Engineer: The target is a lactococcin 972 family bacteriocin from Enterococcus faecium, and the binder is an antibody Fv.

Target sequence: MEICCWRRDFNCGVNGFKVYANYYHARAKHSATAKNGRGGQVRSVQKAGVRAYATCNATLTGNTGWWNVY

Starting design: VH: EVQLVESGGGLVQPGGSLRLSCAASGYTSGNYWMNWVRQAPGKGLEWVGDINHEYGTTNYNQNFKDRFTISRDKSKNTAYLQMNSLRAEDTAVYYCARESTIIINDPYDYYWGQGTLVTVSS VL: DIQMTQSPSSLSASVGDRVTITCRASESVSANGESFLNWFQQKPGKAPKLLIYSASNLQSGVPSRFSGSGSGTDFTLTISSLQPEDFATYYCHQDFSNEDAFGQGTKVEIK

Co-folded model of the target and the binder:
């Protein structure tokens, strides 16, 4: 995992074959994004109170994840 | 491919109750929102509420929160709309609609069932 | 909750006309470069169909004559050259807040 910013209720990493990112926010619409090193990218957007989960296929390098609050 | 079938509509007297079902089939992830939307004859769309299928979290249009309850049964891939204390103005076609949570590099979708008619009349 | 107001409520147009429908939200439905605004088409006796999501993204299978634009509180659906199958009612929809809302609809009729 090249970049995984620390944040309360945010998790990201690589679990063998997948980049994962997940994020929870109790009061706001929010998202989690997973991206690999070959342009594969998934963003999951959720309403307040539901954890957002995003995964995509991992690559050897360039795997990253981030969150957003709206 | 996802398919949605609403059922449970019909004729009911004012003050009565009715439970609608929305059965989903086809390939789906478990983390989606099932929406209930209604449309009175000749009128526009009115959002009733939703439920997250995976976690059971619900949201409601404030106008219905004290009379309507949304639930789901994960084992049956089915969402429910329980309607109580029905009034003539609740007469409408009730749709369920499956909303995906993905908005980048995967298809976003908001897929509707065919609707089921509820008529509230003396 | 966020109120959605469409304009006009109805219009008459001929095949080939350019049609513009506007949608105004009572408060912003956009944040961090994303707009939580969708457009639906509904033909009589049928369920609605998603045309545009996130203000400007055309859903798969929707003709390219449909387009969406806008941000914040003001949004537009445009049909560049109206076809016979486009006579329908169009709804904007926000899912920014936890309580979704639809506009009142715009009926597009044949002249």
């Amino acid at each position: 995992m090249e970049i995984c910013c620390w944040r309360r209720d945010f998790n990201c990493g690589v679990n063998g074959f997948k980049v994962y990112a997940n994020y929870y926010h109790a009061r706001a619409k929010h998202s989690a994004t997973a991206k690999n090193g070959r342009g594969g990218q998934v963003r999951s957007v959720q309403k307040a109170g539901v954890r957002a989960y995003a995964t995509c296929n991992a690559t050897l390098t360039g795997n990253t994840g981030w969150w957003n609050v709206y | 491919e996802v398919q949605l079938v609403e059922s449970g509509g019909g004729l009911v007297q004012p003050g009565g109750s009715l439970r609608l079902s929305c059965a989903a089939s086809g390939y789906t992830s478990g983390n989606y929102w099932m929406n209930w939307v209604r449309q009175a004859p000749g009128k526009g769309l009115e959002w009733v509420g939703d439920i997250n299928h995976e976690y059971g979290t619900t949201n409601y249009n404030q106008n219905f929160k004290d009379r309507f309850t949304i639930s789901r049964d994960k084992s049956k891939n089915t969402a429910y709309l329980q309607m109580n204390s029905l009034r003539a103005e609740d007469t409408a076609v009730y749709y369920c609609a499956r909303e995906s949570t993905i908005i980048i590099n995967d298809p976003y979708d908001y897929y509707w069932g065919q609707g089921t008619l509820v008529t509230v009349s003396s | 909750d966020i109120q959605m107001t469409q304009s006009p409520s109805s219009l008459s147009a001929s095949v080939g006309d350019r049609v513009t429908i506007t949608c105004r939200a009572s408060e912003s439905v956009s944040a961090n470069g994303e707009s939580f605004l969708n457009w639906f088409q509904q033909k009589p006796g049928k369920a609605p169909k998603l045309l545009i999501y996130s203000a400007s993204n055309l859903q798969s299978g929707v003709p390219s004559r449909f387009s969406g634009s806008g941000s914040g509180t003001d949004f537009t659906l445009t049909i560049s050259s109206l076809q016979p199958e486009d006579f329908a009612t169009y709804y904007c929809h926000q899912d920014f807040s936890n309580e979704d809302a639809f506009g009142q609809g715009t009926k597009v009729e044949i002249k």

Where is the site?

Analyst: Around the strand from Gln41 to Gln46, along with Lys29, Lys47, Val50 and Tyr70. Numbering is sequential along each chain; H: marks heavy, L: light, and unprefixed residues are the target's. All structures and effects come from computational prediction, not measurement. Each mutant faces the best design so far, the parent sequence, which changes only when I say so.

Engineer: H:tryptophan 33 to alanine, H:threonine 101 to tyrosine, L:asparagine 32 to tyrosine: good idea or bad for binding?

Analyst: Bad; predicted binding drops. H:Ala33 gives up tryptophan's hydrogen bond to Gln46 and its packing against Lys47 and Val50. H:Tyr101 loses a backbone bond to Val45, and L:Tyr32 a hydrogen bond to Asn68. Any of these could matter.

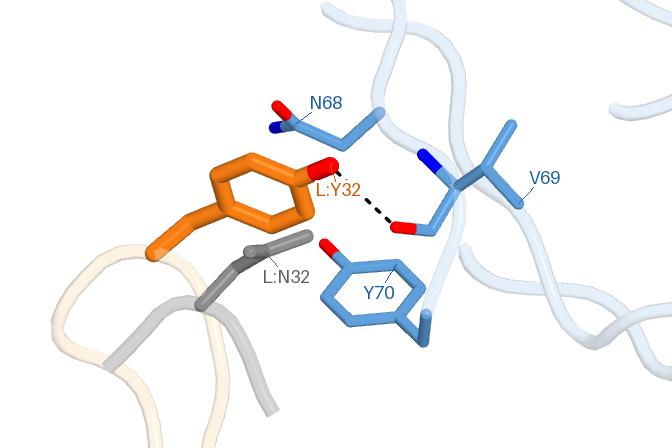
L:asparagine 32 to tyrosine beside Asn68, Val69 and Tyr70, with the old side chain gray, the new orange and the target blue. Only one of the repeated predictions is pictured each time, with dashes for its possible hydrogen bonds; the text follows the consensus of the predictions, so the two can differ.

Engineer: Is H:aspartate 50 to glycine, with L:phenylalanine 36 to isoleucine, predicted to bind more strongly?

Analyst: No, far more weakly, with no reliable pose. The swaps remove a salt bridge to Lys47 and a ring resting against Lys29, Val45 and Tyr70, both plausible anchors.

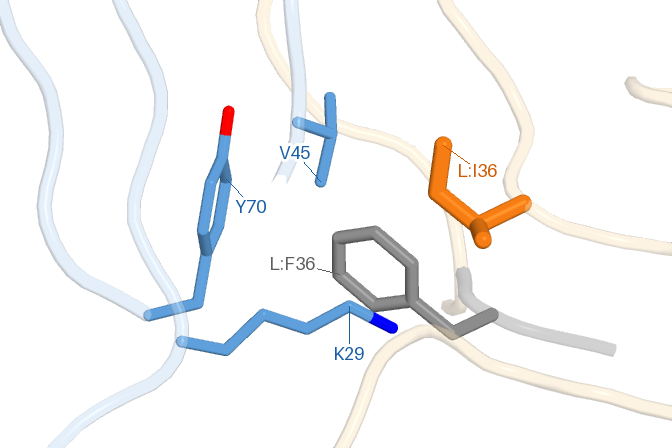
L:phenylalanine 36 to isoleucine near Lys29, Val45 and Tyr70.

Engineer: Are H:asparagine 59 to glutamate, L:serine 97 to tyrosine and L:asparagine 98 to aspartate expected to enhance or reduce affinity?

Analyst: Expected to reduce it sharply. L:Asn98 makes a backbone hydrogen bond to Lys47, which the other two only graze. Extra acids might crowd those already there, but the pose is too uncertain to tell.

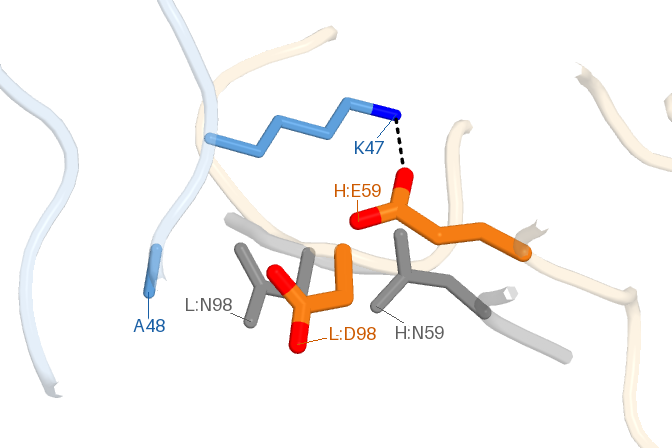
L:asparagine 98 to aspartate and H:asparagine 59 to glutamate near Lys47 and Ala48.

Engineer: H:threonine 57 to valine, H:aspartate 106 to tyrosine, L:alanine 31 to valine: good or bad?

Analyst: Bad; modelled binding falls. The valines keep the contacts with Val50 and Tyr70 respectively, and H:Tyr106 finds no steady partner. L:Asn32 loses its hold on Val69 and Tyr70, perhaps displaced by its bulkier neighbour.

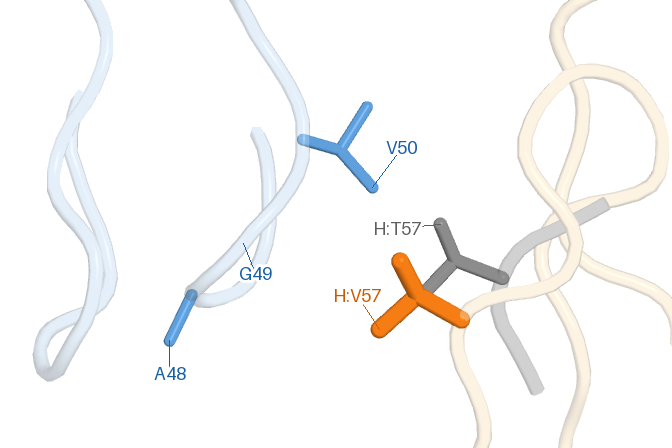
H:threonine 57 to valine beside Ala48, Gly49 and Val50.

Engineer: Do H:isoleucine 103 to glutamate, H:aspartate 106 to valine and L:phenylalanine 96 to threonine strengthen predicted binding?

Analyst: No, it appears much weaker, and placement is uncertain. H:Ile103 covers Val45 and L:Phe96 meets Tyr70, so polar replacements may sacrifice hydrophobic packing. H:Asp106 only brushes Val42.

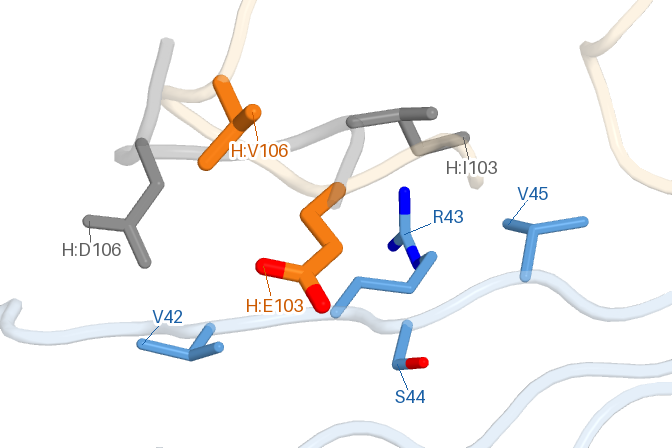
H:isoleucine 103 to glutamate and H:aspartate 106 to valine along Val42 to Val45.

Engineer: H:asparagine 31 to serine, L:glutamate 34 to tyrosine, L:phenylalanine 36 to tyrosine: enhancing or reducing?

Analyst: Expected to be strongly reducing, without a dependable pose. Tyrosine cannot reproduce L:Glu34's salt bridge to Arg43. H:Asn31's bond to Gln46 and L:Phe36's packing may also suffer.

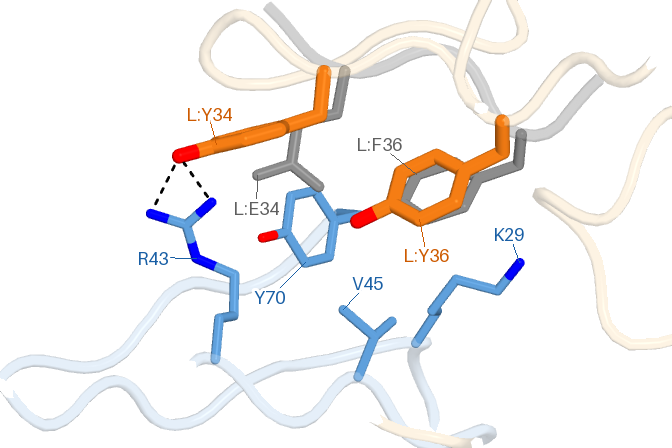
L:glutamate 34 and L:phenylalanine 36 to tyrosine near Lys29, Arg43, Val45 and Tyr70.

Engineer: H:asparagine 31 to leucine, H:asparagine 59 to arginine, L:phenylalanine 36 to isoleucine: good idea?

Analyst: Bad; predicted binding plunges, and no pose is convincing. Leucine's side chain cannot hydrogen-bond to Gln46, arginine may repel Lys47, and the L:Phe36 ring is gone again.

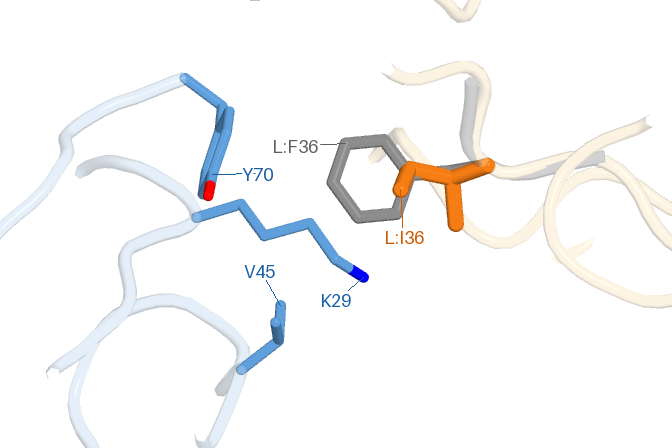
L:phenylalanine 36 to isoleucine, overlaid on the parent's pose near Lys29, Val45 and Tyr70.

Engineer: Does the mutant with H:threonine 101 to phenylalanine and L:phenylalanine 36 to glycine bind more strongly?

Analyst: No, it is predicted to be far weaker and cannot be placed reliably. Glycine probably leaves a hollow beside Tyr70, while a ring may disturb H:Thr101's backbone pairing with Val45.

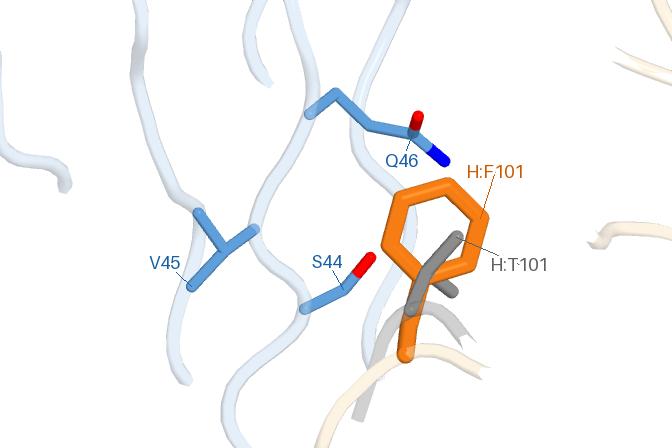
H:threonine 101 to phenylalanine, overlaid on the parent's pose beside Ser44, Val45 and Gln46.

Engineer: H:tryptophan 33 and H:aspartate 50, both to tyrosine: enhancing or reducing?

Analyst: Expected to be reducing. H:Tyr33 keeps the Gln46 bond and adds one to Lys47's backbone. H:Tyr50 trades a salt bridge for packing, though H:Glu99 now pairs with Lys47. H:Asn31's bond to Gln46 and H:Ile103's to the Arg43 backbone disappear, suggesting a shifted fit.

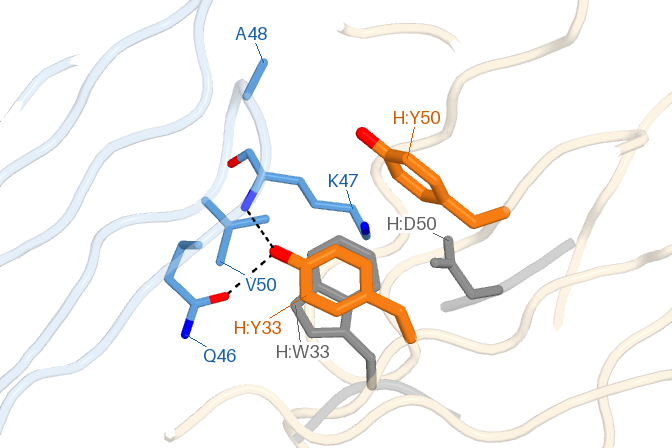
H:tryptophan 33 and H:aspartate 50 to tyrosine near Gln46, Lys47 and Val50.

Engineer: H:threonine 101 to glutamine, L:glutamate 34 to isoleucine, L:aspartate 95 to tryptophan: good or bad?

Analyst: Bad; computed binding drops, and the pose is doubtful. Arg43 loses its acidic partner, and residues making backbone bonds to Val45 and Lys29 become larger, possibly straining those contacts.

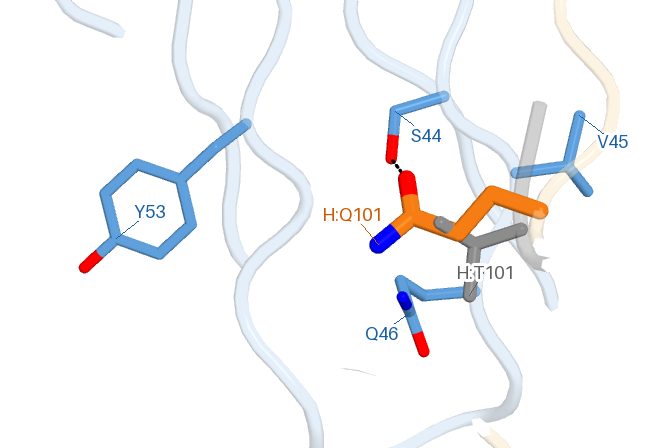
H:threonine 101 to glutamine near Ser44, Val45, Gln46 and Tyr53.

Engineer: Is L:glutamate 34 to tyrosine, with L:phenylalanine 36 to leucine, predicted to bind more strongly?

Analyst: No, much more weakly, with no trustworthy pose. The Arg43 salt bridge goes, and leucine, though hydrophobic, lacks a flat face for Tyr70. Either could be responsible.

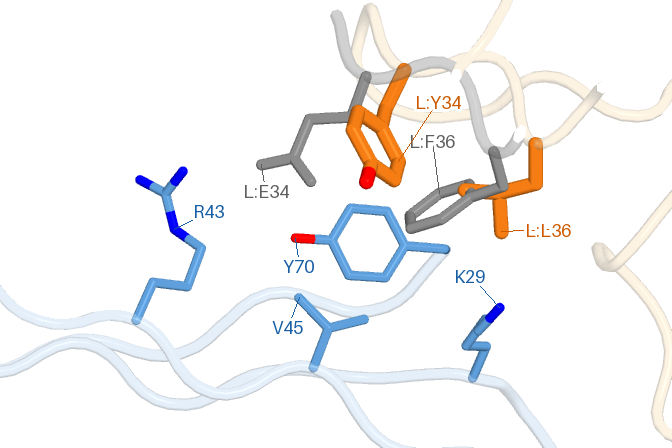
L:glutamate 34 to tyrosine and L:phenylalanine 36 to leucine near Lys29, Arg43, Val45 and Tyr70.

Engineer: H:tyrosine 55 to phenylalanine, H:aspartate 106 to glutamine: enhancing or reducing?

Analyst: Expected to be neither. H:Phe55 still lies against Val50 and Tyr53, so the hydroxyl seems dispensable. H:Gln106 loses only a marginal touch on Val42.

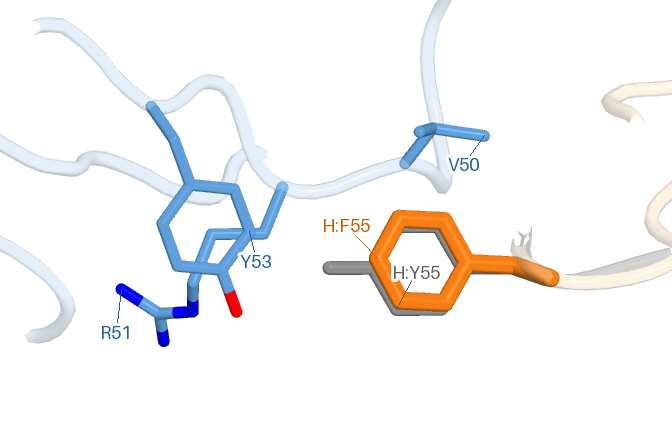
H:tyrosine 55 to phenylalanine beside Val50, Arg51 and Tyr53.

Engineer: H:asparagine 52 to tyrosine, H:asparagine 59 to aspartate: good or bad?

Analyst: Neither, really; predicted binding holds steady. H:Tyr52 keeps the Val50 contact and hydrogen-bonds to Gln46, while H:Asp59 gains a salt bridge to Lys47. But H:Asn31 lets go of Gln46, and Lys47 already has acidic partners, so the gains may be redundant.

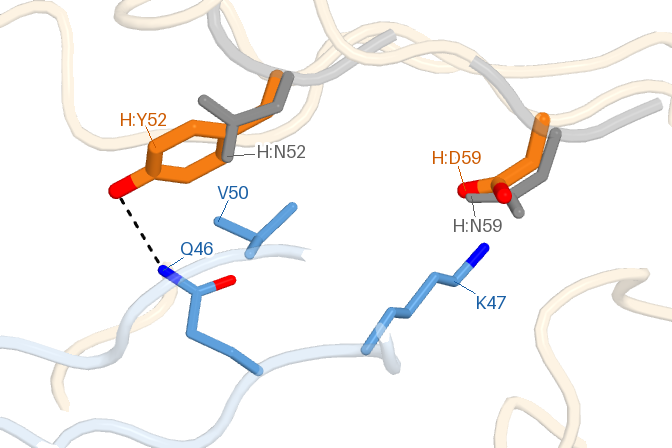
H:asparagine 52 to tyrosine and H:asparagine 59 to aspartate near Gln46, Lys47 and Val50.

Engineer: Do H:aspartate 50 to tryptophan and H:asparagine 52 to phenylalanine strengthen predicted binding?

Analyst: No, it appears far weaker, with no settled pose. Since tyrosine is tolerated at H:52 beside Val50, the likelier cause is tryptophan replacing Lys47's salt-bridge partner.

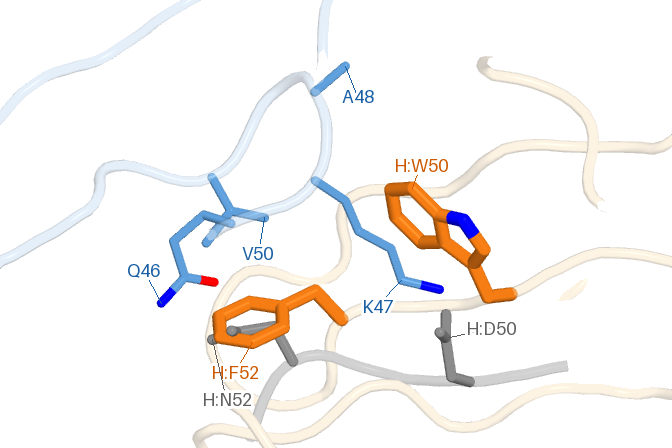
H:aspartate 50 to tryptophan and H:asparagine 52 to phenylalanine near Gln46, Lys47 and Val50.

Engineer: H:tyrosine 55 and H:threonine 57, both to isoleucine: enhancing or reducing?

Analyst: Neither, in the prediction. Both still contact Val50; H:Ile55 loses Tyr53 while H:Ile57 adds Gly49. This patch seems to accept varied hydrophobic shapes.

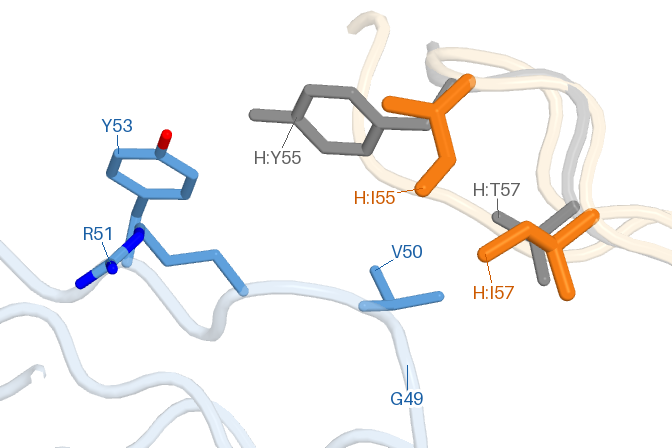
H:tyrosine 55 and H:threonine 57 to isoleucine near Gly49, Val50 and Tyr53.

Engineer: H:tryptophan 33 and H:isoleucine 103, both to tyrosine: good or bad?

Analyst: Good; predicted affinity rises, and this becomes the parent sequence. H:Tyr33 gives up Val50 but bonds to both Gln46 and Lys47's backbone, this time with H:Asp50 intact. H:Tyr103 preserves the Arg43 backbone bond and Val45 packing. H:Asn52 gains a bond to Gln46, though H:Thr101 and H:Ile104 lose packing. The added hydrogen bonds may explain it, but neither swap earns sole credit.

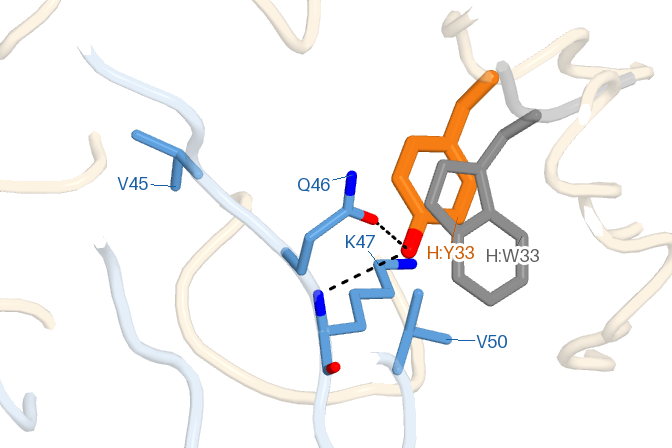
H:tryptophan 33 to tyrosine near Val45, Gln46, Lys47 and Val50.

Engineer: Are H:asparagine 31 to aspartate, H:asparagine 52 to histidine and L:alanine 31 to glycine predicted to strengthen binding?

Analyst: Yes, it appears stronger, and all three enter the parent sequence. H:Asp31 keeps the Gln46 bond, perhaps as a better, charged acceptor. H:His52 loses its bond to Gln46 and L:Gly31 scarcely reaches Tyr70, but H:Thr101 and L:Glu34 now nestle against those residues respectively. The contacts only partly explain the gain.

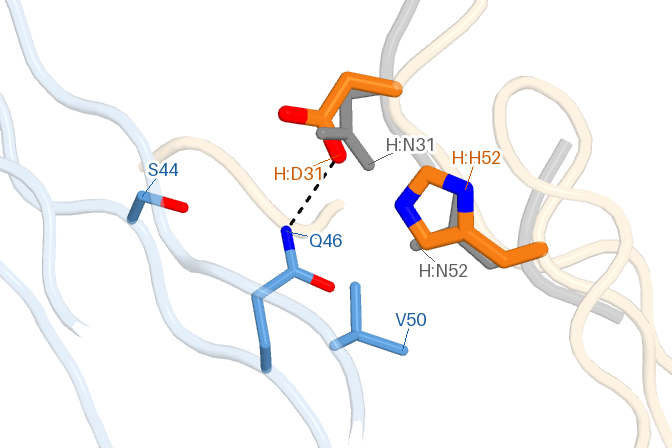
H:asparagine 31 to aspartate and H:asparagine 52 to histidine near Ser44, Gln46 and Val50.

Engineer: H:isoleucine 102 to phenylalanine, H:tyrosine 103 to glutamate: enhancing or reducing?

Analyst: Expected to be reducing. H:Phe102 adds Val42 to its Ser44 contact. H:Glu103 keeps the backbone bond but loses tyrosine's packing against Arg43, and forms no salt bridge. L:Glu34 loses its own bridge to Arg43, possibly repelled by the new acid.

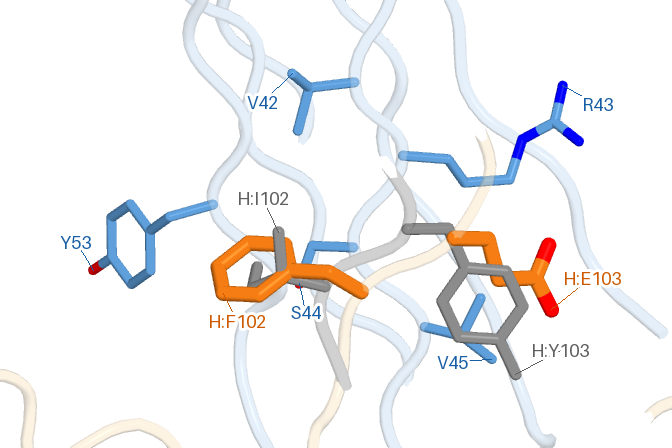
H:isoleucine 102 to phenylalanine and H:tyrosine 103 to glutamate along Val42 to Val45.

Engineer: Which design is best overall?

Analyst: The one with H:Asp31, H:Tyr33, H:His52, H:Tyr103 and L:Gly31. It is predicted to bind far better than the start, with a confidently modelled interface.

Final design: VH: EVQLVESGGGLVQPGGSLRLSCAASGYTSGDYYMNWVRQAPGKGLEWVGDIHHEYGTTNYNQNFKDRFTISRDKSKNTAYLQMNSLRAEDTAVYYCARESTIYINDPYDYYWGQGTLVTVSS VL: DIQMTQSPSSLSASVGDRVTITCRASESVSGNGESFLNWFQQKPGKAPKLLIYSASNLQSGVPSRFSGSGSGTDFTLTISSLQPEDFATYYCHQDFSNEDAFGQGTKVEIK

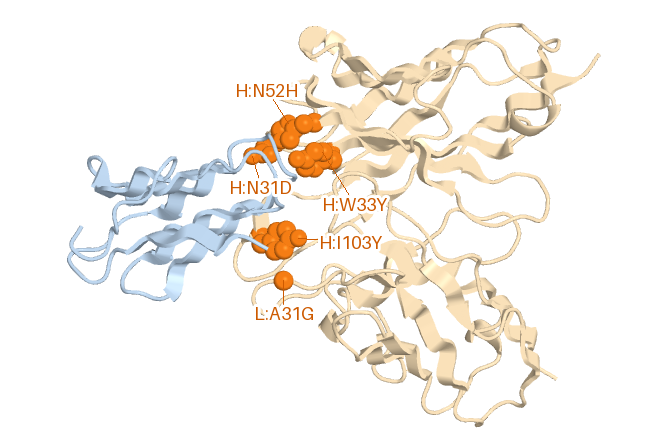
The final complex, target pale blue and binder pale orange, with changed side chains as orange spheres.

Engineer: What does this target want from a binder?

Analyst: The predictions favor backbone pairing with Val45 and Arg43, through a compact H:Thr101 and an aromatic H:Tyr103. They favor acids facing the basic residues: H:Asp50 and L:Asp100 for Lys47, L:Glu34 for Arg43, and L:Asp95 for Lys29. Gln46 suits hydrogen-bonding partners such as H:Asp31 and H:Tyr33, and Tyr70 suits the rings of L:Phe36 and L:Phe96. H:55 and H:57 are more forgiving.

They disfavor replacing H:Asp50, L:Glu34 or L:Phe36, enlarging H:Thr101, or putting glutamate at H:103. Every swap comes with others, so these are recurring patterns rather than isolated effects.